Engineer: The target is methylated-DNA--protein-cysteine methyltransferase from Panpulmonata, possibly a single domain of it.

Target sequence: MEMANLIRNTQCKGKIFNFILTSPIGDIKITSCLDGLHSVMPCAEDDSNFSPDERRPVLLKPGQKDGNLVDCDPANKCFIWLKNYFTDRVASSDLPPLCNSVVKTDSFCAHALQLLPKAAPMGTTVTYKDLARLCGNEKACRAAGHAMATNPVALLIPCHRVITSSGGPGNYAHGKKNSTKIWLLKFEQGPLQGTCKHLR

Starting minibinder: MSEKEKKREELWDRLFELFTYLYRLKRNEKKRKYYNLIEKIELEVDNAFDEPPEEIEKVIEKYEKIYLKIISQ

In silico complex, binder last:
């Protein structure tokens, strides 16, 4: 008997929309159904060619196969959220919904993702231990790290704000996007230079 | 991405799935007598994320069997 047969997730049966946006951190792909987001991720697999530009606008790239953002309400809300975030440094707590198929209910991952936006508002950080404690097991730091590495909706759920106890970036996206993480944390501090004791 | 890197990420996902089942089980009132055992297993599963792939596989196999035995009680 395989473990997967013991717990079933709801599979999404709806139409899936894909949109690609430009952004300061490179192109971002939004995947969504009409009920909620499935994924928000940088298009680049890793940071090998990471070349951020704060002045690059958040725009829908031309030639989109799935039409306009207004045809998919959760994707449109995500676009607006990202525009406000990069343009004005505003991280609204009013997040687009996630599709029920994306994260197993009543799981460590679901709890970590739900708690993180409030626990680590813009301009702040928390440790993996802090996040594990909030989820009910302060000893589960590595599981917290994996939950952050598999976050389906980057930026909206701010896993880049989770750092090691020594103040380092840890293994953002299993170590593949540490430069993106460092840039985002610096960006969130604003235009003024300040001391960041949580970054190395 | 190399096949070795792909295999490691697959093992991390499987290990995390096992952690998720233990996490839920620790909160199951009908299995409360296993709480200390489940918490110990949770820690060993968490520590295994840092281990080589062959050790991760051993941890998964061992504790999937124990998990299934607990839920069958």
């Amino acid at each position: 008997m395989e473990m997967a047969n013991l717990i079933r997730n709801t599979q999404c049966k709806g139409k899936i929309f894909n949109f690609i946006l430009t952004s300061p951190i490179g192109d971002i792909k939004i995947t969504s159904c009409l009920d909620g987001l499935h994924s928000v991720m940088p298009c680049a697999e890793d940071d090998s060619n990471f070349s951020p530009d704060e002045r690059r606008p958040v725009l829908l790239k031309p030639g989109q196969k799935d039409g306009n953002l207004v045809d998919c309400d959760p994707a449109n809300k995500c676009f607006i959220w990202l525009k406000n975030y990069f343009t004005d440094r505003v991280a609204s707590s009013d997040l687009p919904p996630l599709c029920n198929s994306v994260v197993k209910t009543d799981s460590f991952c679901a709890h970590a993702l739900q708690l993180l936006p409030k626990a680590a508002p813009m301009g702040t950080t928390v440790t993996y231990k802090d996040l594990a404690r909030l989820c009910g097991n302060e000893k589960a730091c590595r599981a917290a790290g994996h939950a952050m590495a598999t976050n389906p909706v980057a930026l909206l759920i701010p896993c880049h704000r989770v750092i090691t106890s020594s103040g380092g970036p840890g293994n953002y996206a299993h170590g593949k996007k540490n430069s993106t993480k460092i840039w985002l944390l610096k960006f969130e501090q604003g235009p003024l230079q300040g001391t960041c004791k949580h970054l190395r | 991405m190399s096949e070795k890197e792909k295999k490691r990420e697959e093992l991390w996902d499987r290990l995390f799935e096992l952690f998720t089942y233990l996490y839920r089980l620790k909160r199951n009132e009908k299995k409360r007598k296993y709480y200390n055992l489940i918490e110990k297993i949770e820690l060993e599963v968490d520590n295994a994320f840092d281990e080589p792939p062959e050790e991760i596989e051993k941890v998964i196999e061992k504790y999937e069997k124990i998990y299934l035995k607990i839920i069958s009680q």

Analyst: Every structure and outcome here is a model's prediction, and none has been checked by experiment.

Engineer: How does the binder mutant Phe16Met bind compared with the starting design?

Analyst: It is predicted to bind more tightly and becomes the current lead. In the binder's first helix, Phe16 packs against target Phe108, Cys109, Ala143, His146 and Ala147; methionine keeps only the last three. A few polar contacts disappear elsewhere, but binder Trp12 gains target His146 and binder Phe49 gains target Ala143. The flexible side chain may let its neighbours settle closer.

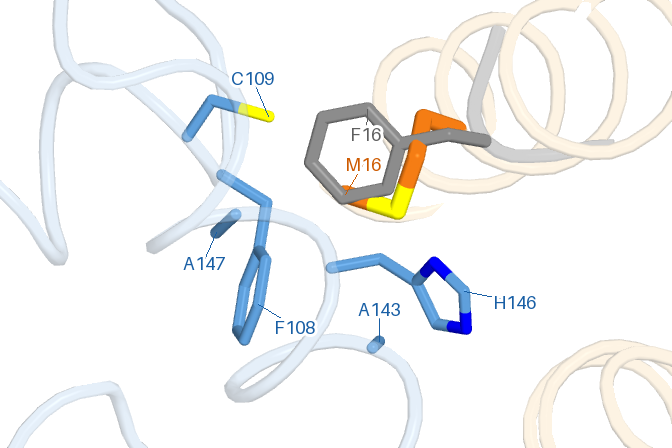
Phe16Met beside target Phe108, Cys109, Ala143, His146 and Ala147, with the old side chain gray, the new one orange and target residues blue. Only one of the repeated predictions is pictured each time, with dashes for its possible hydrogen bonds; the text follows the consensus of the predictions, so the two can differ.

Engineer: Is Tyr23Arg favourable or unfavourable?

Analyst: Strongly unfavourable in the prediction. Tyr23, also in the first helix, lies against target Ser107, Phe108 and His111 and hydrogen-bonds to His111. With arginine, no reliable binding arrangement emerges, suggesting that the site needs the aromatic ring.

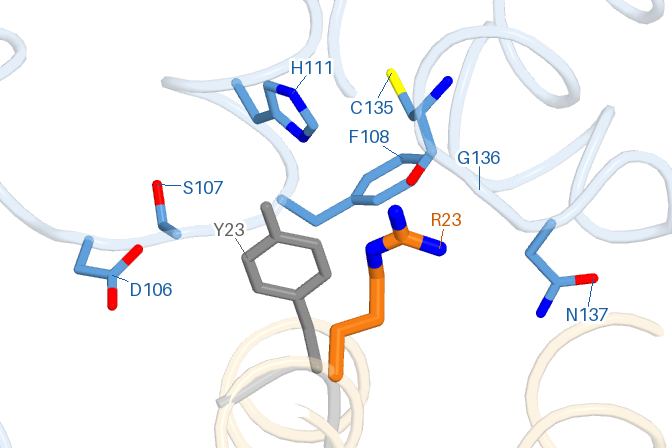
Tyr23Arg laid onto the earlier design's pose, near target Ser107, Phe108 and His111.

Engineer: Tyr21Met+Glu64Arg: gain, loss or wash?

Analyst: A predicted wash, so the lead stays. Tyr21 touches target Met3, Leu6 and Ile7 and hydrogen-bonds to the Met3 backbone, while Glu64, in the binder's third helix, rests against Met3. Neither replacement holds a steady contact, and binder Arg27 loses its salt bridge to target Asp106. These contacts appear dispensable here.

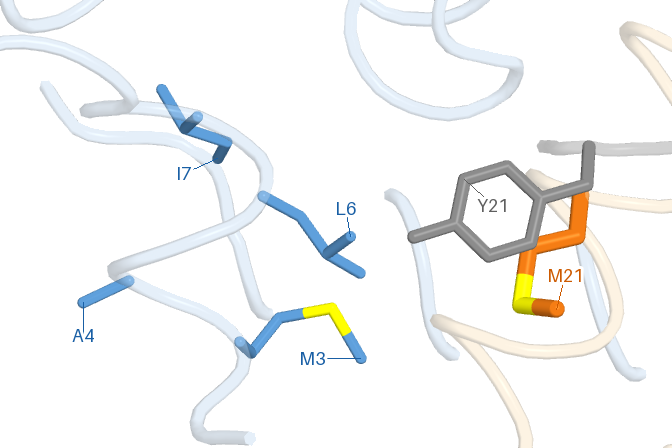
Tyr21Met beside target Met3, Leu6 and Ile7.

Engineer: Does Met1Asp+Arg24Asp push affinity up or down?

Analyst: Down, by the prediction, and the binder's placement becomes uncertain. Met1, at the binder's tip, only grazes target Lys176, whereas Arg24 in the first helix contacts target Asp106 and hydrogen-bonds to its backbone. An aspartate there could repel Asp106, though this pair cannot separate the two effects.

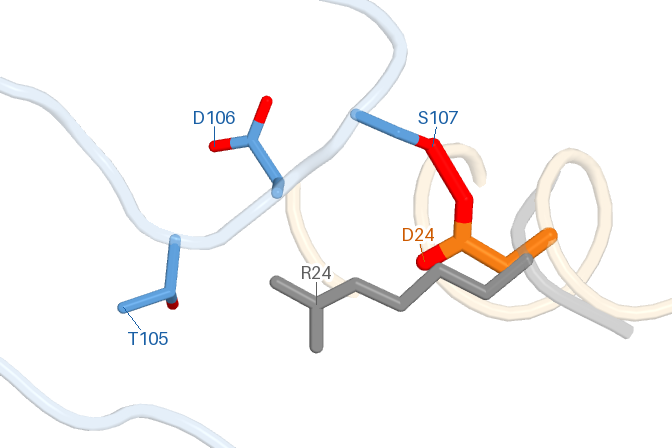
Arg24Asp beside target Thr105, Asp106 and Ser107.

Engineer: Does Glu17Arg gain or lose affinity against the current lead?

Analyst: Neither, as modelled, and it is not kept. Glu17 in the first helix just brushes target Ile7. Arginine packs against it, but reversing the charge beside this nonpolar residue seems to matter little.

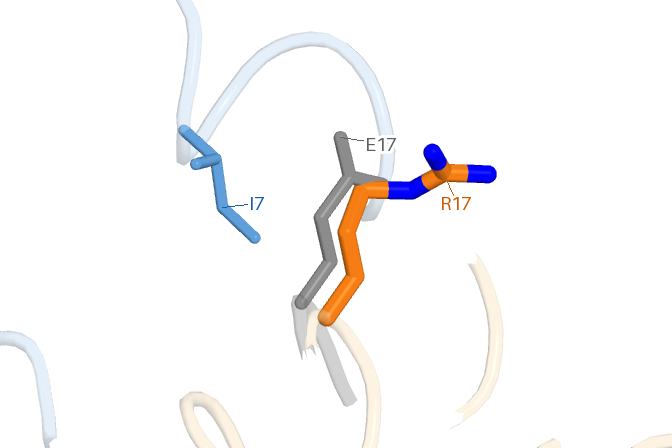
Glu17Arg beside target Ile7.

Engineer: How does Leu43Asp compare with the lead?

Analyst: It is expected to bind more tightly and takes over as lead. Leu43, in the binder's second helix, hardly reaches target Lys139. Aspartate packs against that lysine, forms a salt bridge with it and hydrogen-bonds to target Asn137. An acid probably suits this polar, positively charged loop better than leucine does.

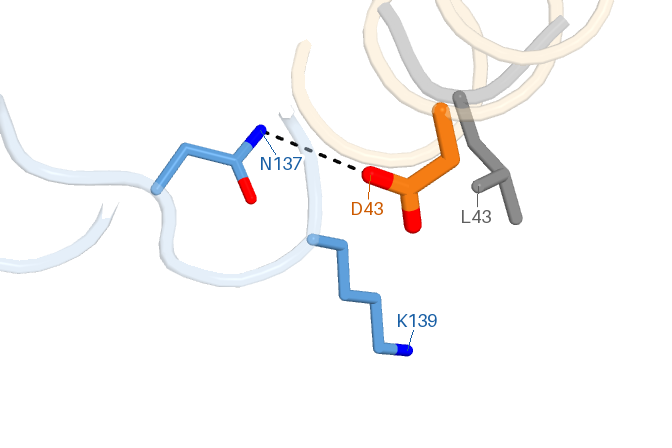
Leu43Asp beside target Asn137 and Lys139.

Engineer: Would you call Arg27Met favourable or unfavourable?

Analyst: Unfavourable, according to the model. Arg27 in the first helix forms a salt bridge with target Asp106, while neutral methionine finds no lasting partner. Binder Arg24 also loses its hydrogen bond to the Asp106 backbone. A new contact between binder Met16 and target Ala147 apparently cannot compensate.

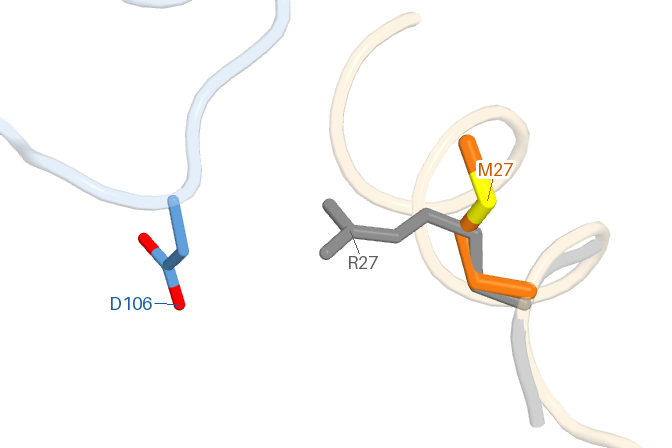
Arg27Met beside target Asp106.

Engineer: Gain, loss or wash for Arg24Ala?

Analyst: A large predicted loss, with no dependable docking. In the lead, Arg24 holds target Asp106 through packing, a salt bridge and a backbone hydrogen bond. Alanine has neither the reach nor the charge, so removing arginine seems damaging even without adding an acid.

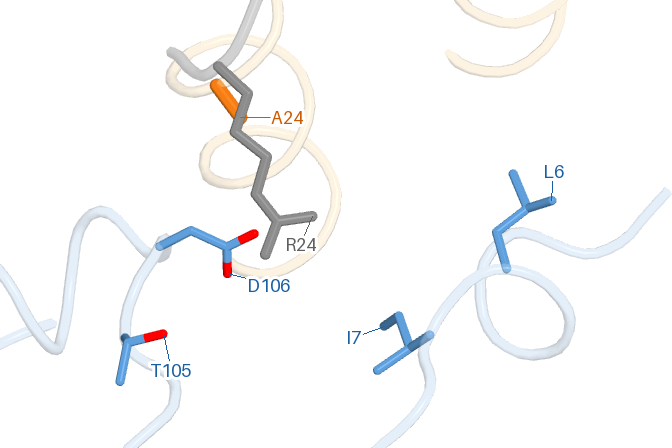
Arg24Ala near target Thr105 and Asp106.

Engineer: Which way does Phe19Arg+Glu64Phe move affinity?

Analyst: Sharply down in the prediction, leaving the complex poorly defined. Phe19 in the first helix sits against a nonpolar patch of target Phe108, Ala140 and Ala143, and Glu64 touches target Met3. Putting a charge on that patch is a plausible cause, but the change at 64 may contribute.

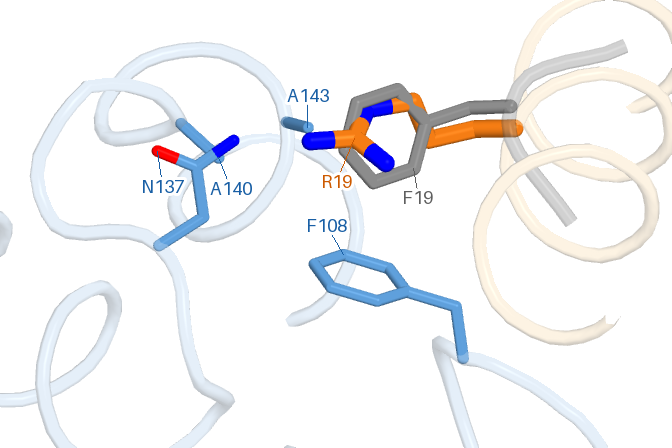
Phe19Arg beside target Phe108, Ala140 and Ala143.

Engineer: Does Arg24Trp lose or gain affinity?

Analyst: It is predicted to lose a great deal, and the model cannot place the binder with confidence. Tryptophan is large but cannot reproduce arginine's salt bridge to target Asp106. Taken with alanine, this suggests that the position needs positive charge and reach, and that bulk is no substitute.

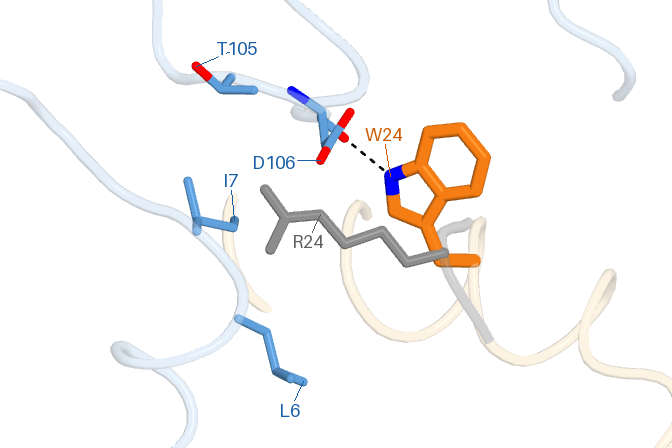
Arg24Trp near target Ile7, Thr105 and Asp106.

Engineer: Describe how Asp50Tyr binds relative to the lead.

Analyst: Far more weakly, the model predicts. Asp50 in the second helix both packs against target Arg142 and forms a salt bridge with it. Tyrosine retains only the packing, which points to the charge pairing as the valuable part.

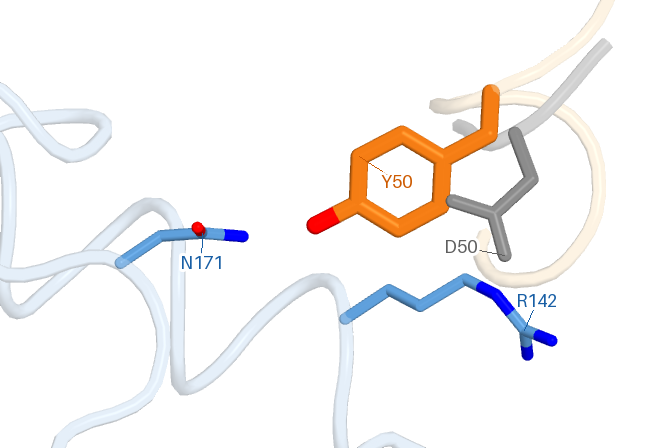
Asp50Tyr near target Arg142 and Asn171.

Engineer: Is Glu9Arg+Tyr21Leu favourable or unfavourable?

Analyst: Favourable as computed, and both mutations enter the lead. Glu9 in the first helix has no steady partner, and arginine brings a like charge near target Lys176. Leu21 keeps tyrosine's packing against target Met3, Leu6 and Ile7 without its backbone hydrogen bonds, and binder Leu68 now reaches Met3. Leucine suits that nonpolar surface, but the contacts do not clearly explain the gain, and neither mutation can be credited alone.

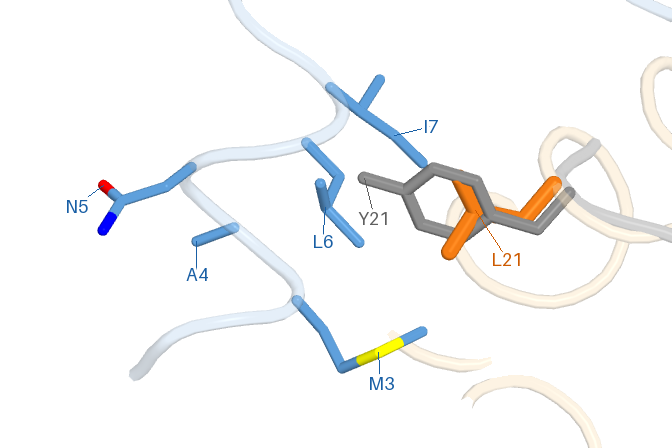
Tyr21Leu beside target Met3, Leu6 and Ile7.

Engineer: Leu18Ile+Phe19Trp: gain, loss or wash?

Analyst: A heavy loss in the model. In the first helix, position 18 goes from no stable contact to grazing target Met3, and Trp19 meets the same target Phe108, Ala140 and Ala143 as phenylalanine. Despite a little new packing elsewhere, binder Lys26 loses its hydrogen bond to the target Gly136 backbone, and binder Asp43 loses its hydrogen bond to target Asn137 and its packing against Lys139. The larger ring may displace that loop, although Ile18 could share the blame.

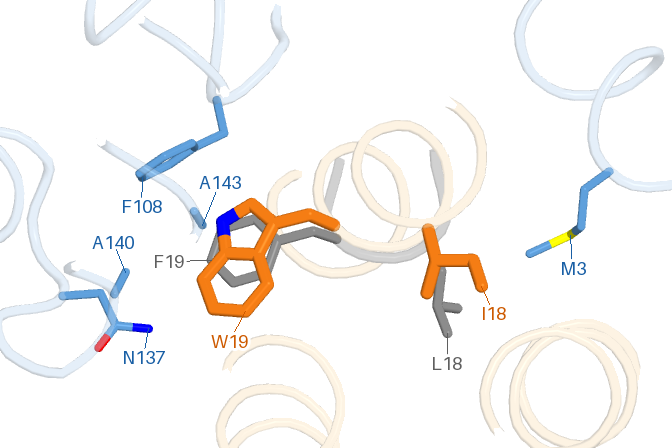
Leu18Ile+Phe19Trp with target Met3, Phe108, Asn137, Ala140 and Ala143.

Engineer: Does Phe19Lys send affinity up or down?

Analyst: Steeply down, as predicted, with no convincing bound arrangement. This mutation isolates position 19: the ring against target Phe108, Ala140 and Ala143 gives way to a charged chain, which that nonpolar patch probably cannot accommodate.

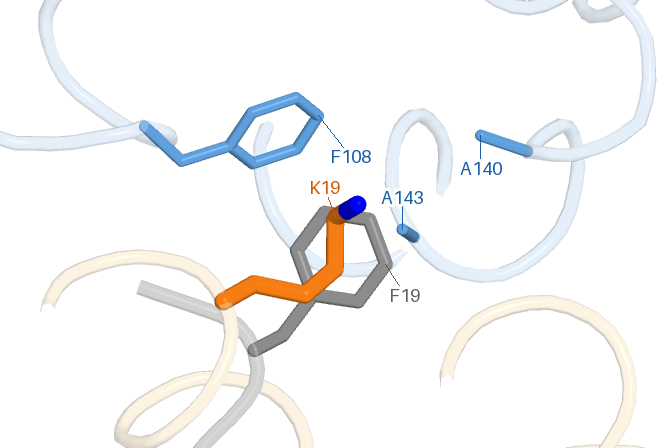
Phe19Lys beside target Phe108, Ala140 and Ala143.

Engineer: Does Leu68Ala gain or lose affinity?

Analyst: No real change is predicted, so Leu68 stays. Alanine gives up this third-helix contact with target Met3, while binder Arg27 gains a hydrogen bond to the target Cys135 backbone. Again, an individual contact with Met3 looks expendable.

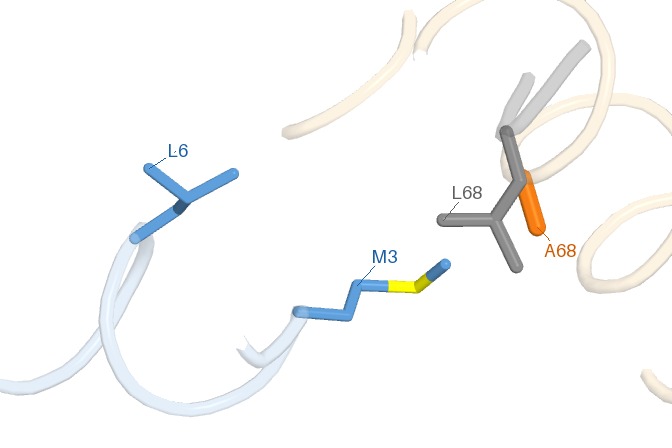
Leu68Ala near target Met3 and Leu6.

Engineer: How does Asp46Pro bind compared with the current lead?

Analyst: It is expected to bind much more weakly, and its position on the target is unresolved. Asp46 in the second helix packs against target Ala140 and Arg142, forms a salt bridge with Arg142 and hydrogen-bonds to the backbone of Arg142 and Ala143. Proline cannot make those polar interactions and may also distort the binder's helix.

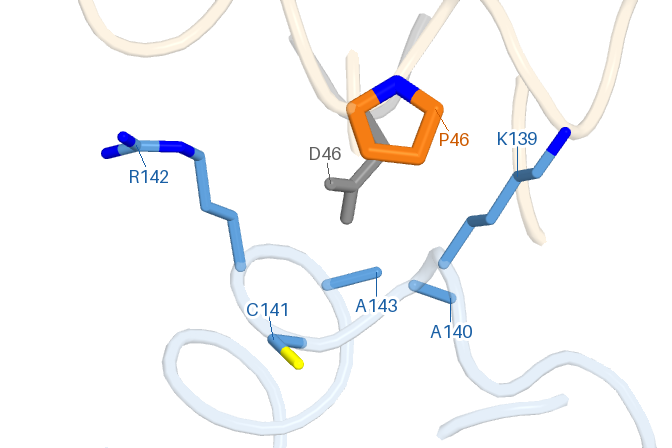
Asp46Pro beside target Ala140, Arg142 and Ala143.

Engineer: Is Tyr23Lys favourable or unfavourable?

Analyst: Highly unfavourable by prediction, again without a trustworthy placement. Like arginine, lysine offers a flexible, positive chain where tyrosine lays a ring against target Ser107, Phe108 and His111 and hydrogen-bonds to His111. Both results suggest a poor site for such chains.

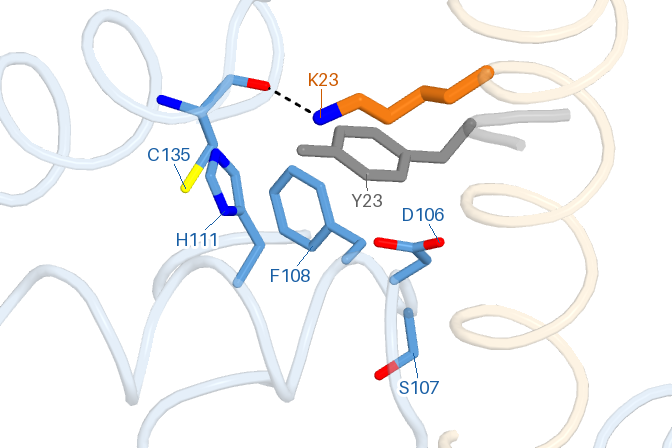
Tyr23Lys beside target Ser107, Phe108 and His111.

Engineer: Gain, loss or wash for Thr20Asn?

Analyst: A large predicted gain, making this the lead. Thr20 in the first helix packs against target Ile7 and Ser107. Asparagine lets go of Ile7, keeps Ser107 and hydrogen-bonds to the backbone of target Phe108 and Cys109, where its amide probably satisfies exposed groups at the start of a helix. Binder Tyr23 and Arg27 also gain hydrogen bonds to the target Cys135 backbone, though binder Met16, Lys26 and Asp43 each lose a contact.

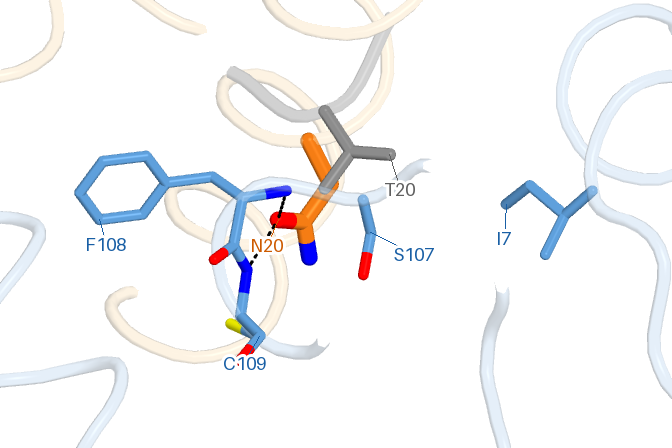
Thr20Asn beside target Ile7, Ser107, Phe108 and Cys109.

Engineer: Which design is best overall?

Analyst: The one carrying Glu9Arg+Phe16Met+Thr20Asn+Tyr21Leu+Leu43Asp. It is predicted to bind far better than the starting design, with a confidently modelled interface.

Final sequence: MSEKEKKRRELWDRLMELFNLLYRLKRNEKKRKYYNLIEKIEDEVDNAFDEPPEEIEKVIEKYEKIYLKIISQ

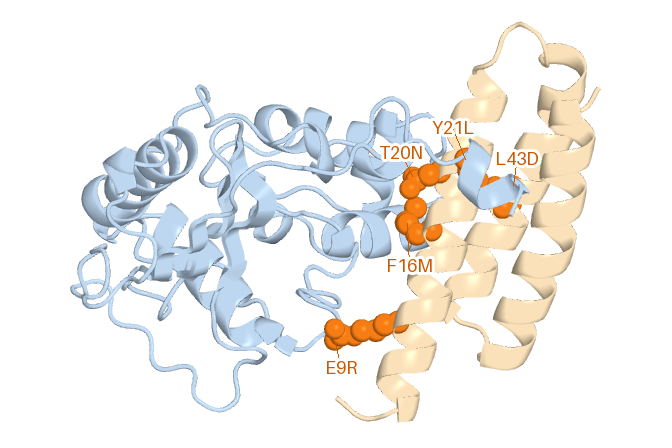
The whole final complex, with the target pale blue, the binder pale orange and side chains that differ from the start as orange spheres.

Engineer: What does this target want from a binder?

Analyst: On the binder's first helix, the predictions favour phenylalanine at 19 against target Phe108, Ala140 and Ala143, tyrosine at 23 against target His111, and flexible methionine at 16 near target His146. They favour asparagine at 20 for the target backbone at Phe108 and Cys109, and arginines at 24 and 27 near target Asp106 and Cys135. On the second helix they favour acids: aspartate at 43 for target Lys139, and at 46 and 50 for target Arg142.

Binder positions 17 and 68 look more tolerant, and Arg9 and Leu21 are supported only as a pair. The predictions argue against positive chains at 19 or 23, replacing the arginine at 24 or 27, proline at 46, trading the acid at 50 for a ring and, less certainly, a larger ring at 19.